# A nanobody against a DUF2635 domain

A glutamate projected from a helix of the target, a DUF2635 domain-containing protein from Desulfovibrionales, and met side chains from two loops of the starting binder, a 125-residue nanobody. Beside it lay a proline-bearing strand and a loop rich in charged residues. All structures and binding outcomes here were computed, and are best read as plausible estimates rather than measurements.

Target sequence: MAQNTLYLKPAKGRVVRDPRDGKALPEHGKPVLATSYWTRRLRDGDVEKTTAQAVKKAEDALAKIAKEE

Starting nanobody: QVQLVESGGGSVQAGGSLRLSCAASGKTESLYAMGWFRQAPGKEREGVAALRTFTGSTYYADSVKGRFTVSLDNAKNTVYLQMNSLKPEDTALYYCAASILYSLGLLRTKNYDYWGQGTQVTVSA

Predicted complex (target, then binder):
Amino acid sequence: MAQNTLYLKPAKGRVVRDPRDGKALPEHGKPVLATSYWTRRLRDGDVEKTTAQAVKKAEDALAKIAKEE
Amino acid sequence: QVQLVESGGGSVQAGGSLRLSCAASGKTESLYAMGWFRQAPGKEREGVAALRTFTGSTYYADSVKGRFTVSLDNAKNTVYLQMNSLKPEDTALYYCAASILYSLGLLRTKNYDYWGQGTQVTVSA
């Protein structure tokens, strides 16, 4: 796995899209590569740092719901 | 591009064990998930087990919980499926899959971008 990973979530009230897939960054956050795009989003206040642990916890909780679909 | 090569399939008697391997190559640092799916004759392809490559979280179909274990060796870019206490119902063509897109439903075929050619598992009574 890449060593240059950030865990980012949108700042409150923002919708920030990942240029790789065109989809909005999930509110609980996800890992992204630390590219100039994401570094700029951090600097501009569009996204906030979170942690691998917080993302994992949210993903695990939501996966139980996603299975029922 | 990502390429997936499965191995480890075969024939075993009920109660036996098999370990499947899926070696990933190409742009593997971009993968969000890797998983195992299976398709028995006359049935739809179904999710068996999956993991999130960044966080290590694992997910299992109810029919295999407690019997199958998915794991990842990051150094070898290889995902494994340890299958214990095999039953005739586990007989199927098993596929490795990988996703470069973030999603929440990891046992859903539609969320995977790359697929291997499959490896046959046959469990006799």

Numbering runs sequentially along each chain, not by an antibody scheme. Every mutation was made in the nanobody and compared with the running best.

## Around the helix glutamate and the strand

I'd call the first round's R52Y a predicted winner for binding the target. In CDR2, R52 had packed against target E59 and formed a salt bridge with it; tyrosine kept only the packing. Nearby, binder T55 gained contact with target V55 and binder S57 gained a hydrogen bond to E59, though other contacts were lost. The salt bridge therefore seemed dispensable. Y52 was carried forward.

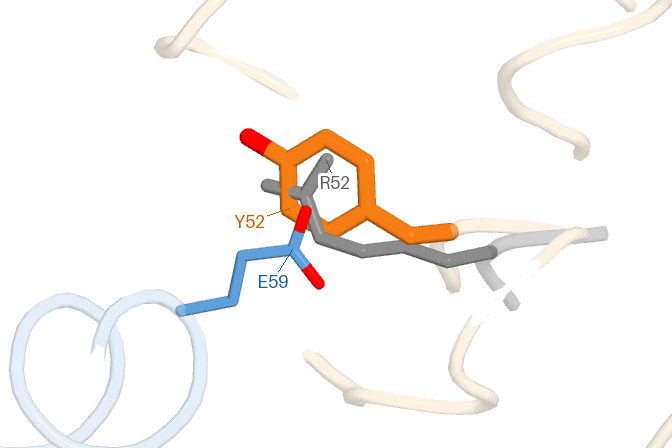
R52Y beside target E59, with the old side chain gray, the new one orange and target residues blue. The close-ups each come from a single predicted structure, whose polar contacts are dashed; the text goes by what most predictions agree on, which may be fewer bonds.

With Y102D, predicted binding deteriorated sharply. This CDR3 tyrosine had rested against target P26 and K30 while hydrogen-bonding to H28 and E59. The variant could not be placed reliably on the target. Aspartate probably failed both by removing the ring and by bringing negative charge toward E59.

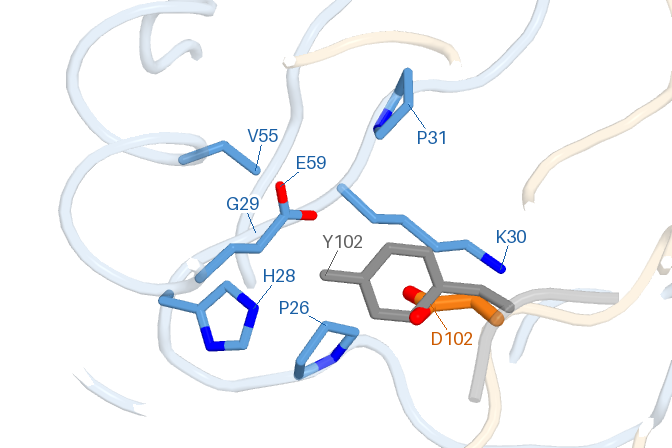
Y102D laid onto the earlier pose, among target P26, H28, K30 and E59.

When it came to F54Y in CDR2, binding was predicted to get worse. Phenylalanine had lain against target T5 and P31, whereas tyrosine kept only P31. The added hydroxyl found no hydrogen-bond partner and may have displaced the ring. F54 stayed.

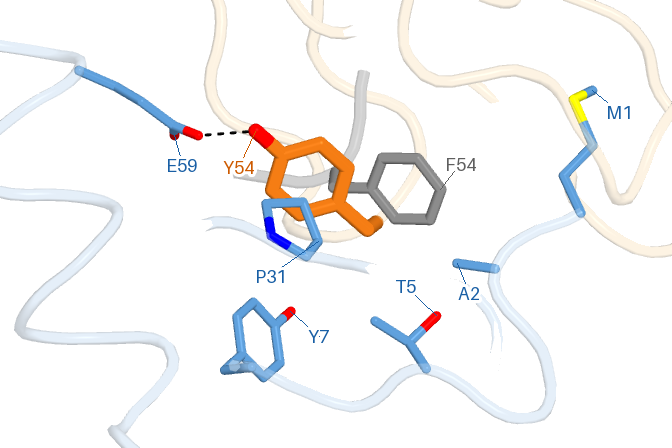
F54Y near target T5 and P31.

## The charged loop

L101S was a predicted winner. The CDR3 leucine had merely pressed against target D21; serine hydrogen-bonded to it and also packed against target K23. A small hydroxyl donor plausibly suited a carboxylate better than hydrocarbon did. S101 joined the running best.

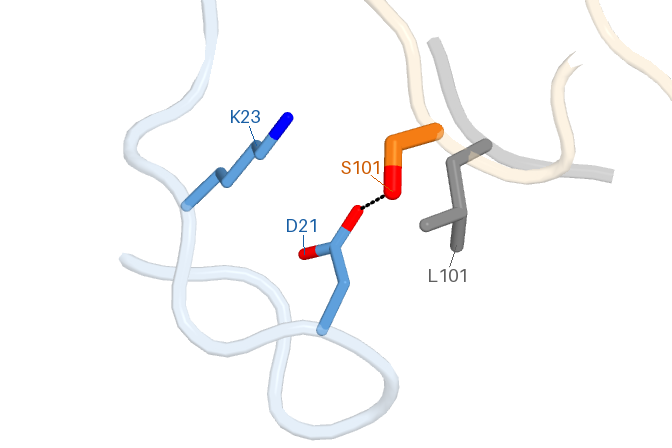
L101S beside target D21 and K23.

With S101W, modelled binding fell below the running best. Tryptophan leaned on target D21 but gave up the hydrogen bond and the K23 contact. Like leucine, it seemed to offer bulk where a polar partner served better.

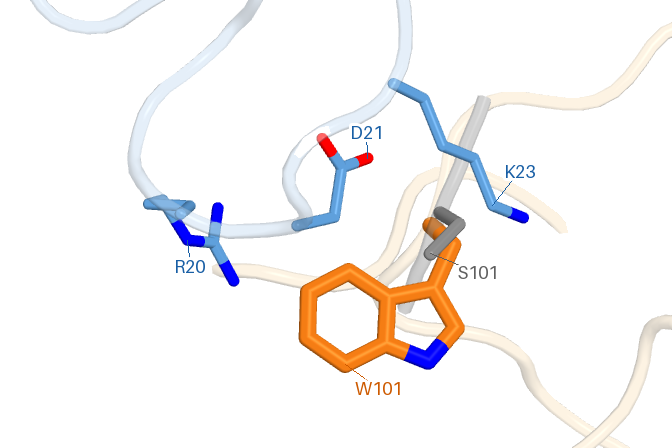
S101W beside target R20, D21 and K23.

As for S103A, also in CDR3, predicted binding stayed about where it was. Serine's hydrogen bond to target K23 disappeared, and alanine made no lasting contact. That bond was apparently worth little, as is common where water competes for both partners. S103 was retained.

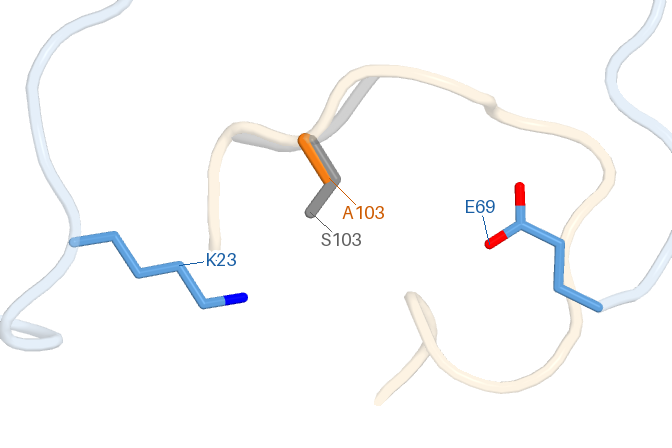
S103A near target K23 and E69.

## Along the helix

Y59K in CDR2 ranked as a winner for predicted binding. The binder's tyrosine had packed on target A63 and hydrogen-bonded to the backbone of target E59. Lysine kept the packing and bonded to the A63 backbone instead, while binder S57 regained a hydrogen bond to target K56. A flexible, positive side chain may have suited this stretch, with the acidic target residues D60 and E68 nearby. K59 was carried forward.

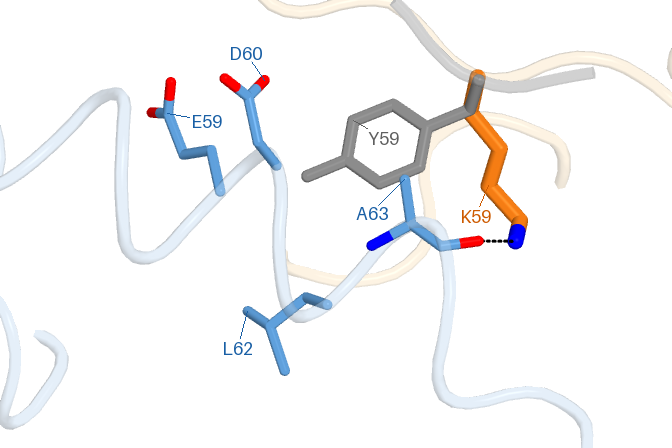
Y59K beside target E59, D60, L62 and A63.

With T55H in CDR2, predicted binding dropped steeply. Threonine had fitted against target K56 and E59, hydrogen-bonding to the latter. Histidine preserved that bond and reached target Y7, but no longer packed on E59, and binder S57 lost its hydrogen bonds to K56 and E59. Despite contacts gained elsewhere, the larger ring appeared to unsettle CDR2 on the helix.

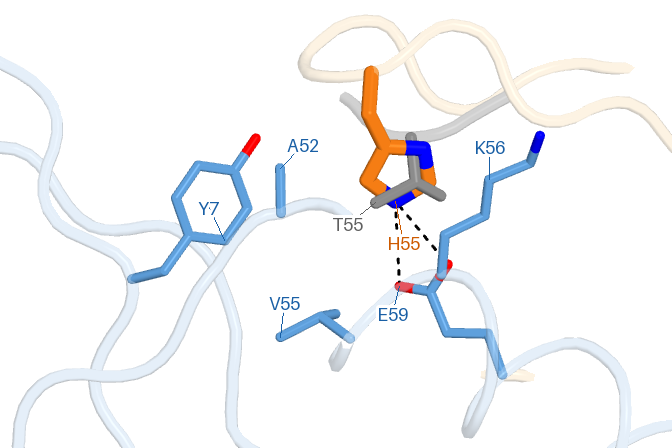
T55H among target Y7, K56 and E59.

For T55Q+G56D, expected binding became far worse. The threonine's helix contacts were replaced by no dependable arrangement of the complex, while the glycine had only grazed target K56. A longer residue at 55, lost backbone freedom at 56 or a new acid near target E59 could each have contributed; the pair did not separate them.

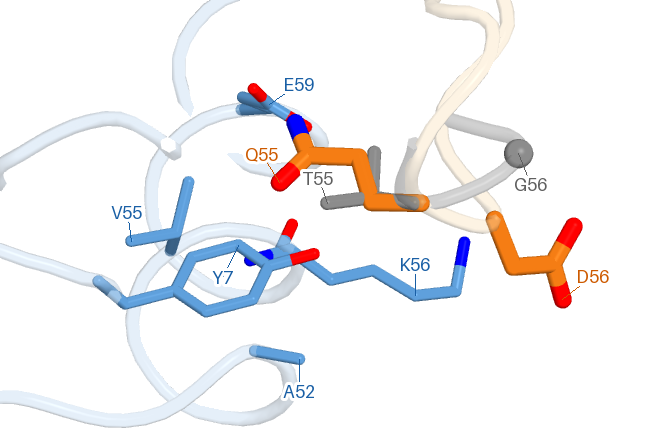
T55Q+G56D laid onto the earlier pose, near target V55, K56 and E59.

## Between loop and helix

S101W, tried again with binder K59 in place, was a predicted loser. The indole now lay against target R20 as well as D21, but again sacrificed serine's hydrogen bond and K23 contact. The added packing evidently did not compensate.

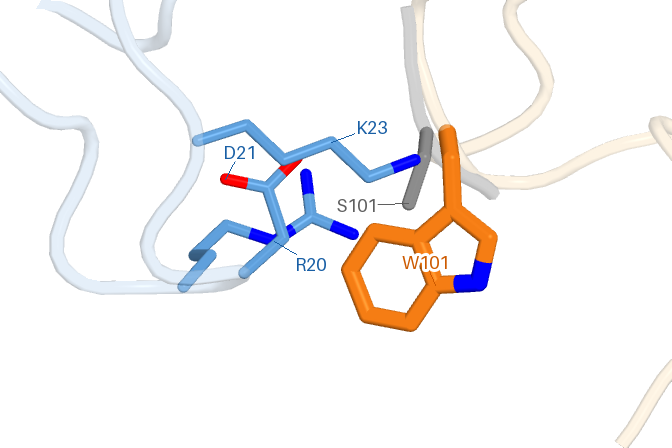
S101W in the K59 background, beside target R20, D21 and K23.

With Y52N, computed binding deteriorated greatly. Asparagine made no persistent contact where tyrosine had packed on target E59. The nanobody shifted, and binder T55 lost its hold on target K56 and E59. Since arginine and tyrosine both reached E59, side-chain length seemed to matter here.

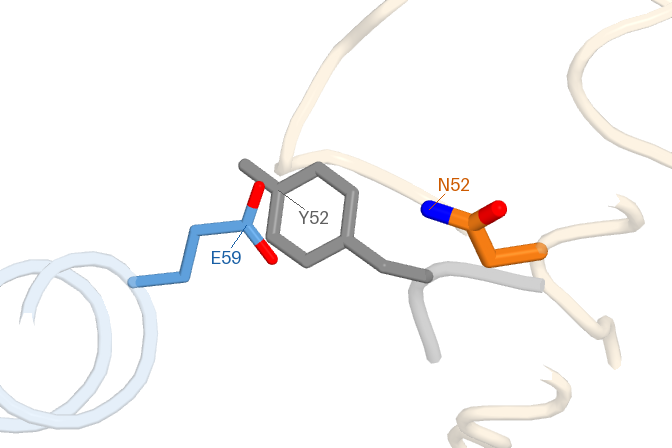
Y52N beside target E59.

When it came to S57G+Y102V, predicted binding got much worse. In CDR2, S57 had hydrogen-bonded to target K56, E59 and D60, while Y102 had bridged target P26, H28, K30 and E59. Neither replacement had a hydroxyl, and no convincing pose emerged. The loss echoed Y102D, but could not be assigned to either mutation alone.

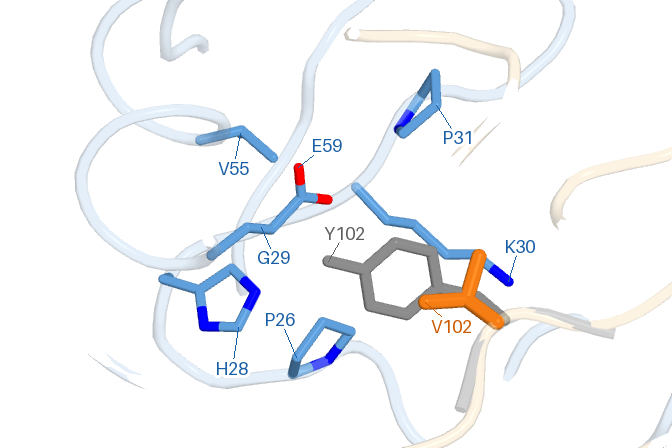
Y102V from S57G+Y102V, laid onto the earlier pose among target P26, H28, K30 and E59.

I'd call Y52R+S103N a winner for modelled binding. Arginine restored the salt bridge to target E59 and kept the packing, while asparagine hydrogen-bonded to target K23 as serine had. Neither could take sole credit. Tyrosine had beaten arginine in the first round, so either N103 supplied the gain or the preference at 52 depended on the other mutations. Both were carried forward.

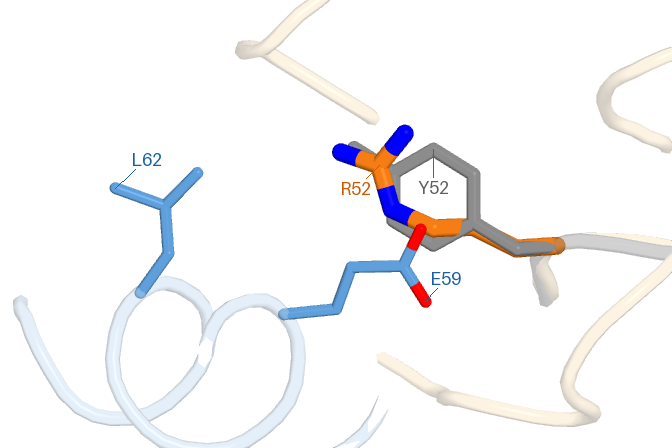
Y52R from Y52R+S103N, beside target E59 and L62.

## The strand and the rim

With L104F in CDR3, predicted binding declined. Leucine had only brushed target P26, H28 and L62; phenylalanine packed against the first two. Meanwhile, binder K59 lost a salt bridge with target E68, suggesting that the extra bulk came at a cost elsewhere.

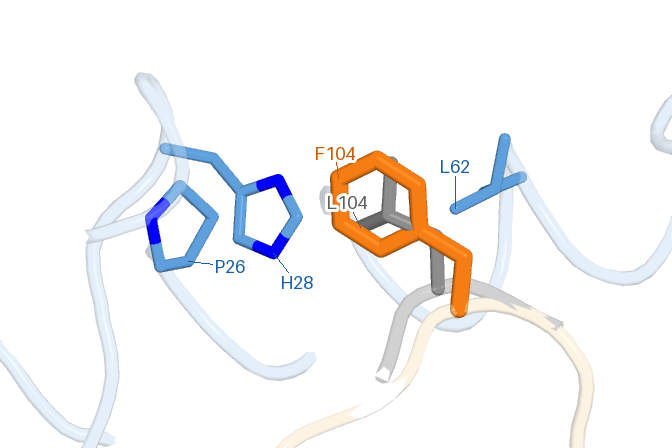
L104F among target P26, H28 and L62.

As for F54I, binding was predicted to get far worse. Isoleucine kept target T5 but exchanged P31 for R20, V32 and L33 as the nanobody moved. In CDR1, binder Y32 lost its packing on target K30 and P31 and its hydrogen bond to the P31 backbone. Together with F54Y, this suggested that a flat, unsubstituted ring fitted best against T5 and P31.

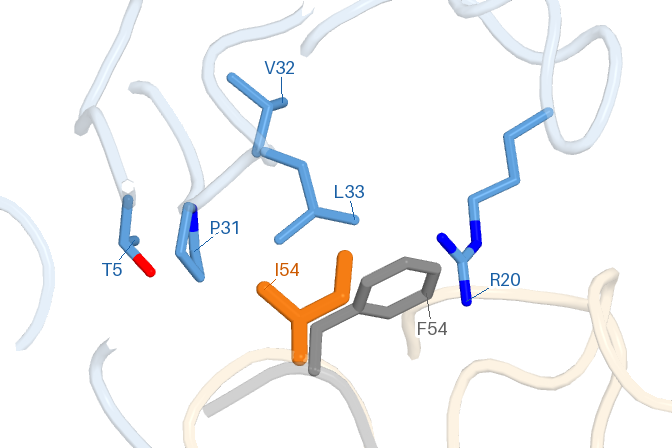
F54I, with the old binder laid onto the new pose, near target T5, R20, P31, V32 and L33.

E29Q was neutral for predicted binding. The CDR1 glutamate had scarcely reached target M1, and glutamine made no stable contact, so this peripheral charge seemed unimportant. E29 remained.

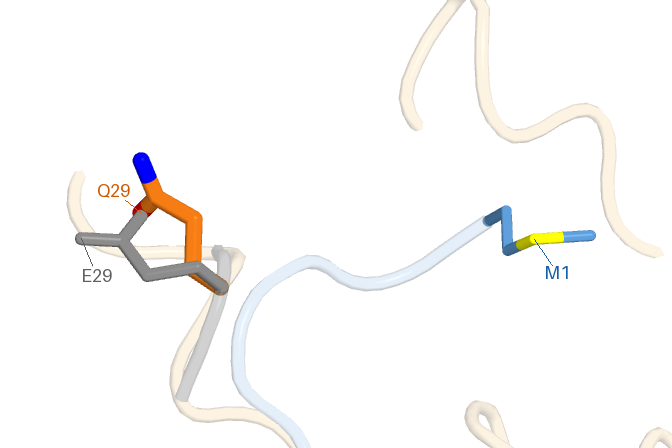
E29Q near target M1.

## The whole interface

The best design came from the Y52R+S103N round and differed from the start by Y59K+L101S+S103N. It was predicted to bind far better, with a confidently modelled interface.

Final nanobody: QVQLVESGGGSVQAGGSLRLSCAASGKTESLYAMGWFRQAPGKEREGVAALRTFTGSTKYADSVKGRFTVSLDNAKNTVYLQMNSLKPEDTALYYCAASISYNLGLLRTKNYDYWGQGTQVTVSA

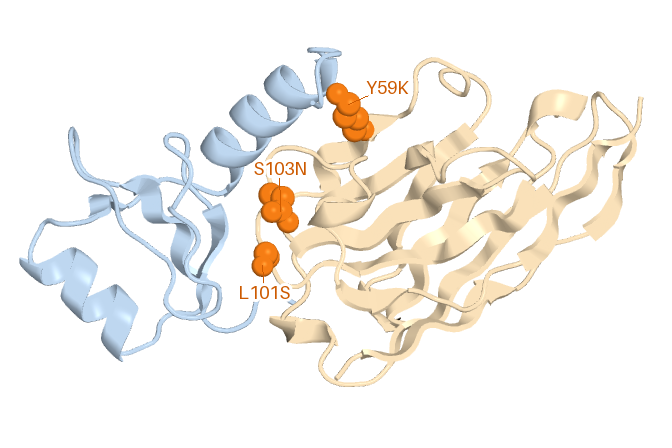
The final complex, with the target pale blue, the binder pale orange and side chains that differ from the start as orange spheres.

The predictions favored surrounding target E59 with a long side chain at binder position 52, arginine or tyrosine, and with the hydroxyls of binder T55, S57 and Y102, although S57 was never mutated alone. On the strand, they favored binder F54 against target T5 and P31, alongside the untested binder Y32. Binder Y102 linked the strand to the helix.

Toward the edges, the predictions preferred a small hydrogen-bond donor at binder 101 for target D21, and lysine at binder 59, which finally paired with target E68. Binder positions 29 and 103 appeared more tolerant. They disfavored shortening 52, removing the ring at 102, altering the ring at 54, and adding bulk at 55, 101 or 104, even where the larger side chain made new contacts.